The target here was Four and a half LIM domains protein 1 (FHL1), which is built from zinc-binding LIM domains. Structures and binding outcomes alike were computed from predicted interfaces; nothing was measured, so whether any of these designs really binds is unknown.

Target sequence: MSDSSHCSYCREDLGGKRFIRNEGRPVCISCHTKFCANSCSHCHRPIPVESKELSHKGRYWHEECFRCAKCYKPLAKEPFSTKDDRIMCGKCCSREDAPRCHGCYKPILAGKESVEYKGNSWHDECFTCCNCKRPIGSQSFLSKGTDTYCSPCYDRKFAKHCISCKKAIISGGVNYQDQPWHGHCFVCSSCSKPLAGTSFTNHQDQVFCVACYKSSVAKKCSSCQNPITGFGKGVNVVNYEGNSWHEYCFNCKKCSLSLANKRFVANGSDILCSDCGNK

Starting binder, a 72-residue minibinder: MSKKSGLSAAELERIKRAHLERIARGELTGIEIAEFLHEYGLVNDPEFYRQIYEAAEKNDDLFQTVEIEFEN

The predicted pose of the binder on its target:
């Protein structure tokens, strides 16, 4: 049974019926109105998919509900301004009632493009980078405190630069040994797998993922052949003549007694307690 | 064929598992692990040594993590 044959909410069979896809999922007209449709900011009722919907700065209206709050003139195809979340035509919006540009302190007239940010409004040409003073326009911008910057100026002035590639880190950075790295630049020295969010170790000023450290860098226990990696409290490494053992692997070959911190006899690769070694 | 305590295979597996859990919690020293291996006749069991190693690595302080810092 395919998803396109049934409403995603009420499970009604949609074969031969009109339906709407909402984020890829089939929805009957009734459920779409109930659960998916935007609500009109004036009447608070759903805006059916078949009606013209007007949108402005994240709010929605029926076409017939989009009217001047004062004179009730329809504004769907007319200049308008907003004040205190109300829609006003140009004639009803006096200079004292219009939002003021935070940059030039002049009114933002009905029909003019504006930028709204942190409760303030600007003419498009007045919303500028604090550093270069150019209008930001439709470009992305970043803020530092109350100041806004175009991306190039923010990058040059404030961004951390990856120690590996020397380029700015906008997001997704890692701090390691007080140095900034892109997440994608902080990789295992052997396999190049990204290390952020995963276990790794530093060996001789190179970083390795766990797997590469175990397989290629760590010494191997001469008895059990498992890697000798870092140890918790109370588990030591035994080193003897270029070989290494876990403390619990350093046992007499004949009697299996632990020889950690004890006298022993070495016969080639065989480690024996004194009793077993003296025949 | 002789086991030190006469344990069934099922009892031995329970004891091995309990010790692996204690190793994973960092509750056993290397000497205590050696003594356990000797007591239960496990010093020649390569698969169990691998299990000990895997349990012990949960206490490994050689490995660290760093997290991606989220910035706008």
């Amino acid at each position: 049974m395919s998803d396109s044959s049934h409403c995603s909410y009420c499970r009604e069979d949609l074969g031969g019926k009109r339906f709407i896809r909402n984020e890829g999922r089939p929805v009957c007209i009734s459920c779409h109105t109930k659960f998916c449709a935007n609500s009109c900011s004036h009447c608070h009722r759903p805006i059916p998919v078949e009606s013209k919907e007007l949108s402005h700065k994240g709010r929605y209206w029926h076409e017939e509900c989009f009217r001047c709050a004062k004179c009730y003139k329809p504004l769907a195809k007319e200049p308008f301004s907003t004040k205190d979340d109300r829609i006003m035509c140009g004639k009803c919006c006096s200079r004292e009632d219009a939002p003021r540009c935070h940059g030039c302190y002049k009114p933002i007239l009905a029909g003019k493009e504006s930028v709204e940010y942190k409760g303030n409004s600007w003419h498009d040409e007045c919303f500028t980078c604090c550093n270069c003073k150019r209008p930001i326009g439709s470009q992305s911008f970043l803020s530092k405190g109350t100041d806004t910057y175009c991306s190039p100026c923010y990058d040059r002035k404030f961004a951390k630069h990856c120690i590996s590639c020397k380029k700015a880190i906008i997001s997704g950075g890692v701090n390691y040994q007080d140095q900034p790295w892109h997440g994608h630049c902080f990789v295992c020295s052997s396999c190049s797998k990204p290390l952020a969010g995963t276990s790794f170790t530093n060996h001789q000023d190179q970083v390795f993922c766990v797997a590469c450290y175990k397989s290629s860098v760590a010494k191997k226990c001469s008895s059990c052949q498992n890697p000798i990696t870092g140890f918790g409290k109370g588990v030591n490494v035994v080193n003897y003549e270029g070989n290494s053992w876990h403390e619990y692997c350093f046992n007499c070959k004949k009697c299996s007694l632990s020889l950690a911190n004890k006298r022993f006899v070495a016969n080639g690769s065989d480690i024996l307690c004194s009793d077993c070694g003296n025949k | 064929m002789s086991k030190k305590s006469g344990l069934s295979a099922a009892e031995l597996e329970r004891i091995k598992r309990a010790h692996l859990e204690r190793i994973a919690r960092g509750e056993l020293t290397g000497i205590e692990i050696a003594e356990f291996l000797h007591e239960y006749g496990l010093v020649n069991d390569p698969e169990f040594y691998r299990q000990i190693y895997e349990a012990a690595e949960k206490n490994d302080d050689l490995f660290q993590t760093v997290e991606i810092e989220f910035e706008n």

The starting design met the target through three stretches. In its second helix, I33, A34 and L37 packed against the target's Y248, H38 packed on S256, and G30 made a backbone-to-backbone hydrogen bond with G234. In the third helix, Y49 and I52 also reached Y248, Y53 lay on N226 and P227, and E57 formed a salt bridge with K214. The tail, from D60 to E69, ran along the target with a series of backbone hydrogen bonds, to T201, F200, G197, G172 and G173. Among them, F63 sat against F200, T201, V210 and Y213. Each variant below was built on the incumbent, meaning the best design up to that point.

## Variant 1: G30T with E69N

G30T and E69N, placed together in the incumbent, were predicted to shift binding unfavorably, and by a large margin. The incumbent stayed as it was. Both binder residues had been held through their backbones, G30 to the target's G234 and E69 to G172 and G173. The model gave no trustworthy placement for the new side chains, so their contacts can't be read. One possible reason is that threonine was too bulky where glycine had been, but E69N changed at the same time.

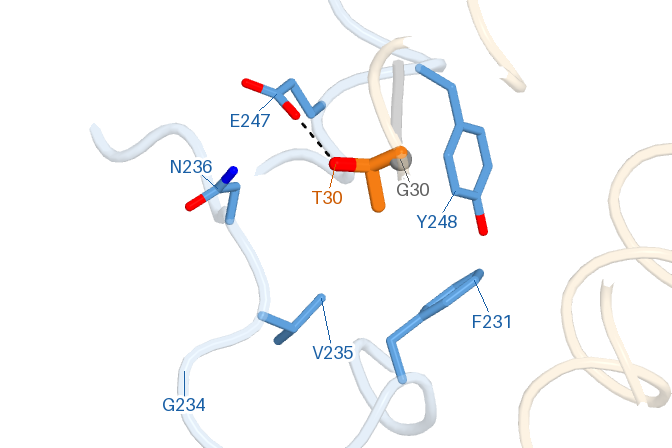
Close-up of G30T, with the old side chain in gray, the new one in orange and target residues F231, G234, V235, N236, E247 and Y248 in blue. Here and below, any dashes link polar atoms that lie close in one sampled model; the text follows the consensus of the predictions, so the two can differ.

## Variant 2: A34G with L37I

With A34G and L37I introduced, the predicted verdict for binding was no real change, and the incumbent was kept. Both residues had packed on the target's Y248. G34 kept only faint contact with Y248, N251 and S258, while I37 still packed on Y248, and the binder's H38 picked up L257. Isoleucine is as greasy as leucine and about the same size, which probably explains why position 37 tolerated the swap.

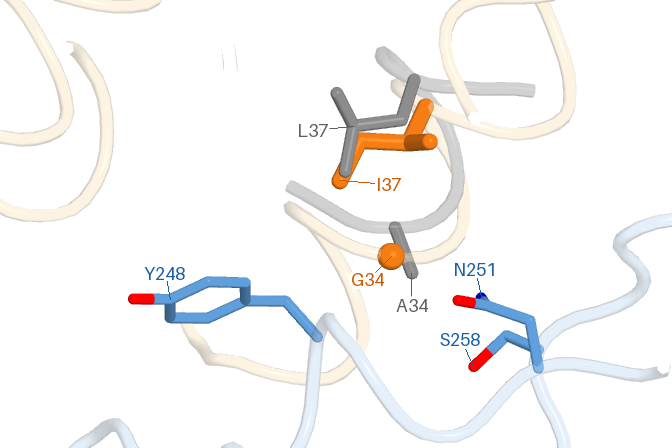
Close-up of A34G and L37I with target residues Y248, N251 and S258.

## Variant 3: N44R with Y53H

The computed call for N44R plus Y53H was a gain, and both substitutions were carried forward in a new incumbent. N44 had made no lasting contact with the target; R44 hydrogen-bonded to the backbone of C252. Y53 had packed on N226 and P227. H53 instead hydrogen-bonded to the side of the target formed by N226 and Y248, and packed on N226, H246 and Y248. The likely reason is the added polar contacts, though the pair was tested together and the credit can't be divided.

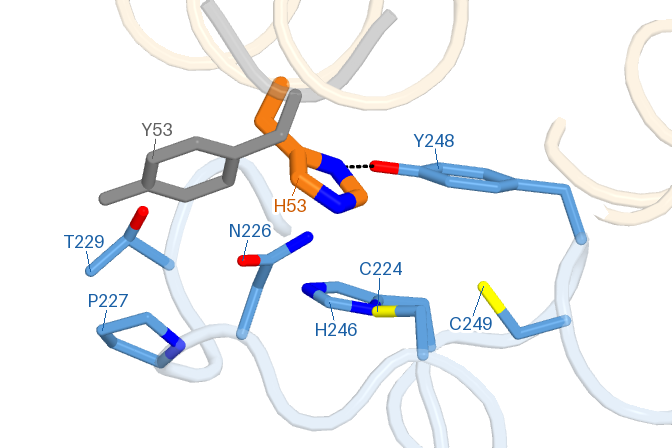
Close-up of Y53H with target residues C224, N226, P227, T229, H246, Y248 and C249.

## Variant 4: E57R with N72Y

E57R and N72Y, placed together in the new incumbent, were predicted to shift binding unfavorably, again by a large margin, so neither was kept. E57 had paired with the target's K214. R57 put a second positive charge beside that lysine, and this repulsion is the likeliest problem. Elsewhere, H38 lost its hydrogen bond to the backbone of S256 and H53 lost the one to N226. N72 had only grazed I170, and Y72 found no lasting contact at all.

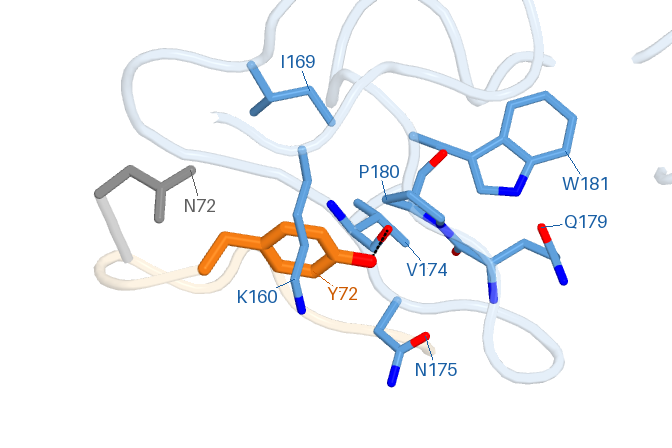
Close-up of N72Y, the old binder laid onto the new pose, with target residues K160, I169, V174, N175, Q179, P180 and W181.

## Variant 5: G30K with L37E

With G30K and L37E introduced, the predicted verdict was a severe impairment, and the incumbent stood. G30 had its backbone bond to G234, and L37 its packing on Y248. Neither new side chain could be placed with any confidence, so there are no new contacts to compare. L37E put a charge where a greasy side chain had faced an aromatic ring, which was probably unfavorable, but G30K may have done as much harm.

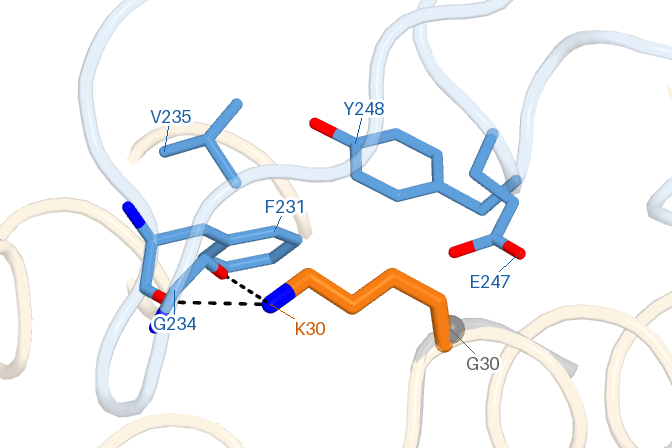
Close-up of G30K with target residues F231, G234, V235, E247 and Y248.

## Variant 6: I33V with R44K

The computed call for I33V plus R44K was a loss, of ordinary size, and the incumbent was unchanged. V33 still packed on the target's Y248, as I33 had. R44, however, had hydrogen-bonded to the backbone of C252, and K44 made no lasting contact. Lysine kept the positive charge, so charge alone didn't seem to be enough here; the lost hydrogen bond may be the reason, with the slightly smaller valine a possible contributor.

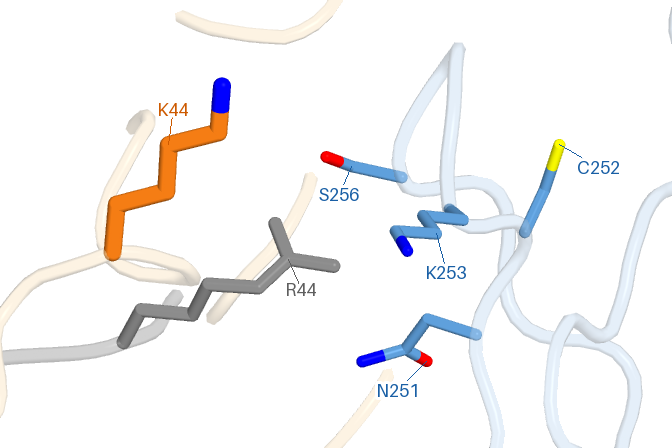
Close-up of R44K with target residues N251, C252, K253 and S256.

## Variant 7: H53Y with E67R

H53Y and E67R, placed together in the incumbent, were predicted to shift binding unfavorably, and neither was adopted. H53Y put back the starting residue. The hydrogen bonds from H53 to the target's N226 and Y248 disappeared, and Y53 packed on N226 and P227 as it originally had. That loss of polar contact is a plausible reason. E67 had only brushed G173, V174 and G197, and R67 did little more than that, but its share can't be ruled out.

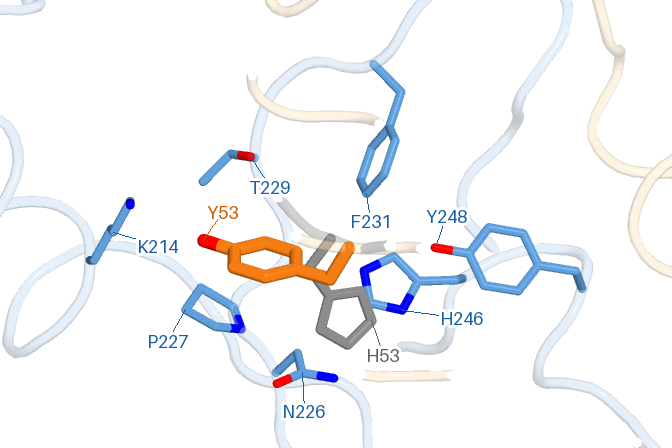
Close-up of H53Y with target residues K214, N226, P227, T229, F231, H246 and Y248.

## Variant 8: Y49F with A56M

With Y49F and A56M introduced, the predicted verdict for binding was impairment, and the incumbent remained. The contacts don't explain it. Y49 had packed on the target's C249, and F49 packed on both Y248 and C249. A56 had made no lasting contact, while M56 packed on F231, V235 and Y248. On paper the interface grew, yet the prediction worsened, a useful reminder that more contacts do not guarantee a better design.

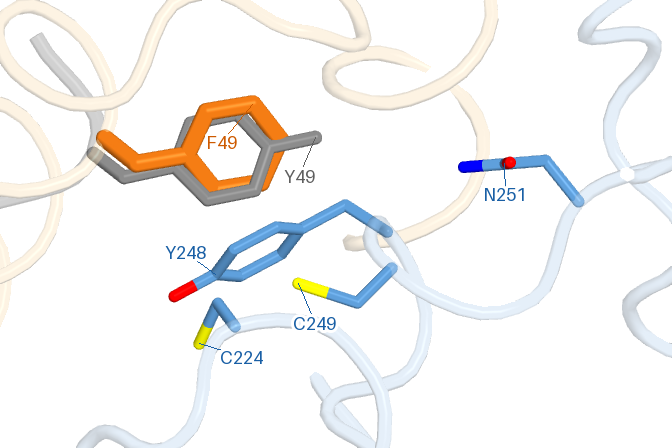
Close-up of Y49F with target residues C224, Y248, C249 and N251.

## Variant 9: G30E with A56E

The computed call for G30E plus A56E was a loss, and a large one. The incumbent was retained. G30 had again been making its backbone hydrogen bond with the target's G234, and A56 had no lasting contact. Neither glutamate was placed reliably. Threonine, lysine and glutamate had now all been tried at position 30, and since they differ in charge but are all larger than glycine, size is the likelier common problem. Each came with a partner, so that remains an inference.

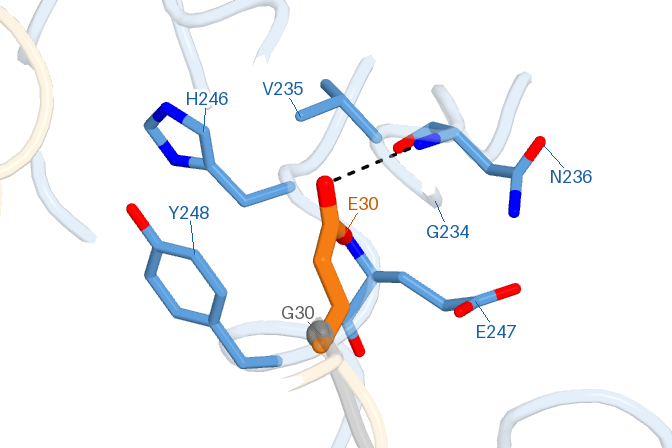
Close-up of G30E with target residues G234, V235, N236, H246, E247 and Y248.

## Variant 10: F63L with E67R

F63L and E67R, placed together in the incumbent, were predicted to shift binding unfavorably by a large margin, and both were dropped. F63 had packed on the target's F200, T201, V210, Y213 and T229. L63 only skimmed F200, T201 and V210, and the neighboring L62 lost its packing on T201 and Y213. Leucine is smaller and has no aromatic ring, so it probably filled this site poorly. E67R had also appeared in variant 7, where the predicted loss was milder.

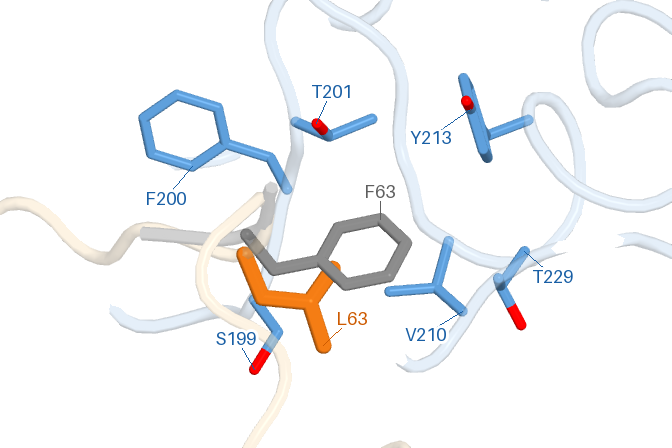
Close-up of F63L with target residues S199, F200, T201, V210, Y213 and T229.

## Variant 11: E57D with D60L

With E57D and D60L introduced, the predicted verdict was a large impairment, and the incumbent held. D57 kept the salt bridge with the target's K214. D60 had hydrogen-bonded to the backbone of G230 and packed on it; L60 packed on T229 instead. Leucine's side chain can't hydrogen-bond, which may be the main cost, although the shorter acid at 57 can't be cleared. F63 also lost its contact with T229.

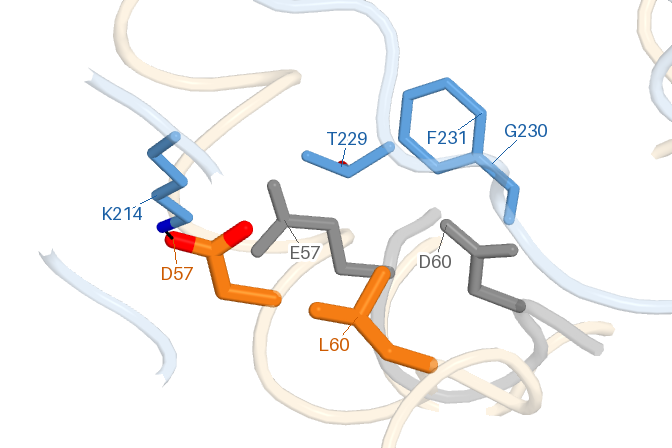
Close-up of D60L and E57D with target residues K214, T229, G230 and F231.

## Variant 12: D60S with E71S

The computed call for D60S plus E71S was a gain, and both substitutions passed into a new incumbent. D60 had hydrogen-bonded to the backbone of the target's G230. S60 did so to the backbones of T229 and F231, and still packed on G230. A small polar side chain seems to suit this spot. L62 also gained packing on F231, and H53 on C224. E71 had barely met S171, and S71 touched I170 and S171 just as lightly, so its contribution is unclear.

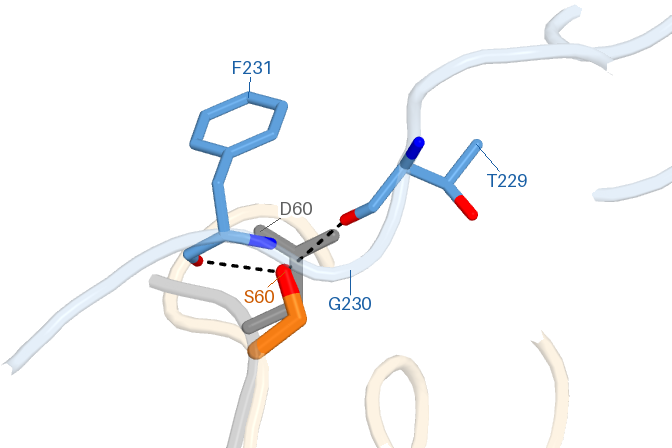
Close-up of D60S with target residues T229, G230 and F231.

## Variant 13: Y49H with L62F

Y49H and L62F, placed together in the incumbent, were predicted to shift binding unfavorably, and the incumbent was left alone. Y49 had packed on the target's Y248 and C249; H49 packed on C224 and C249, giving up Y248. F62 kept its backbone hydrogen bond to T201 but exchanged F231 for G230. Nearby, S60 lost its hydrogen bond to the backbone of T229. Losing greasy contact with Y248 may have mattered, but the two substitutions weren't separated.

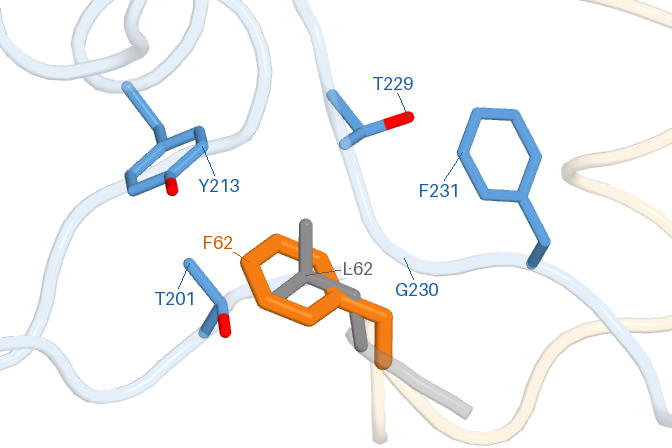
Close-up of L62F with target residues T201, Y213, T229, G230 and F231.

## Variant 14: I52T with F63L

With I52T and F63L introduced, the predicted verdict was a severe impairment, and neither was taken up. I52 had packed on the target's Y248, and F63 on F200, T201, V210, Y213 and T229. No reliable placement came out for either new residue. Threonine is smaller and more polar than isoleucine, and leucine smaller than phenylalanine, so both probably weakened greasy packing.

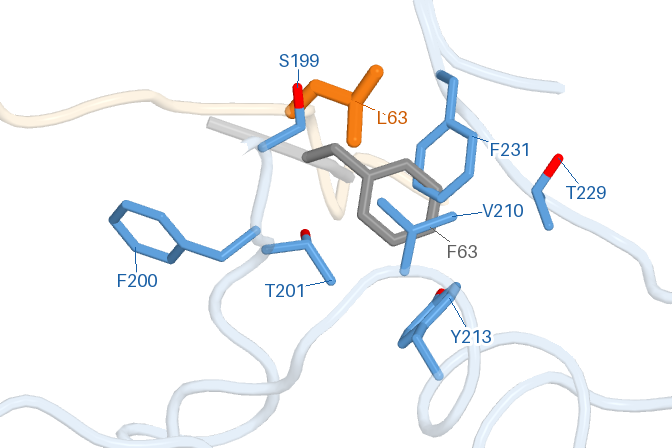
Close-up of F63L with target residues S199, F200, T201, V210, Y213, T229 and F231.

## Where it ended

The best design overall was the one from variant 12, carrying N44R, Y53H, D60S and E71S. It was predicted to bind better than the starting design.

Final binder: MSKKSGLSAAELERIKRAHLERIARGELTGIEIAEFLHEYGLVRDPEFYRQIHEAAEKNSDLFQTVEIEFSN

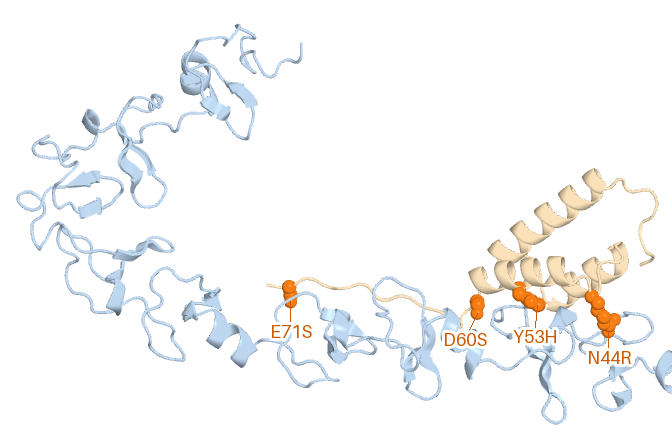
The whole final complex, with the target in pale blue, the binder in pale orange and the side chains that differ from the start as orange spheres.

## What this target wants from a binder

The predictions favor a greasy patch around the target's Y248, supplied by I33, A34, L37, Y49 and I52. Position 37 accepted isoleucine alongside A34G, while the variant with glutamate there fared very badly, though G30K was present too. Position 49 did best as tyrosine: the variants with phenylalanine and histidine both came out worse, each with a partner.

Glycine is favored at 30, next to G234; all three replacements came with large predicted losses. An aromatic phenylalanine is favored at 63, in the site around F200, V210 and Y213, since leucine went with a large loss beside two different partners.

Polar side chains look useful around the edges. Histidine at 53 suits N226 and Y248, arginine at 44 can reach the backbone of C252, and a small polar serine at 60 suits the T229 to F231 stretch. These gains came in pairs, so each one's share is uncertain. At 57, glutamate facing K214 is the safe choice: arginine brings like charges together, and even aspartate, which kept the salt bridge, sat in a much worse variant.

What to avoid, on these predictions, is bulk at 30, a greasy side chain at 60, positive charge near K214, and trusting added contacts by themselves.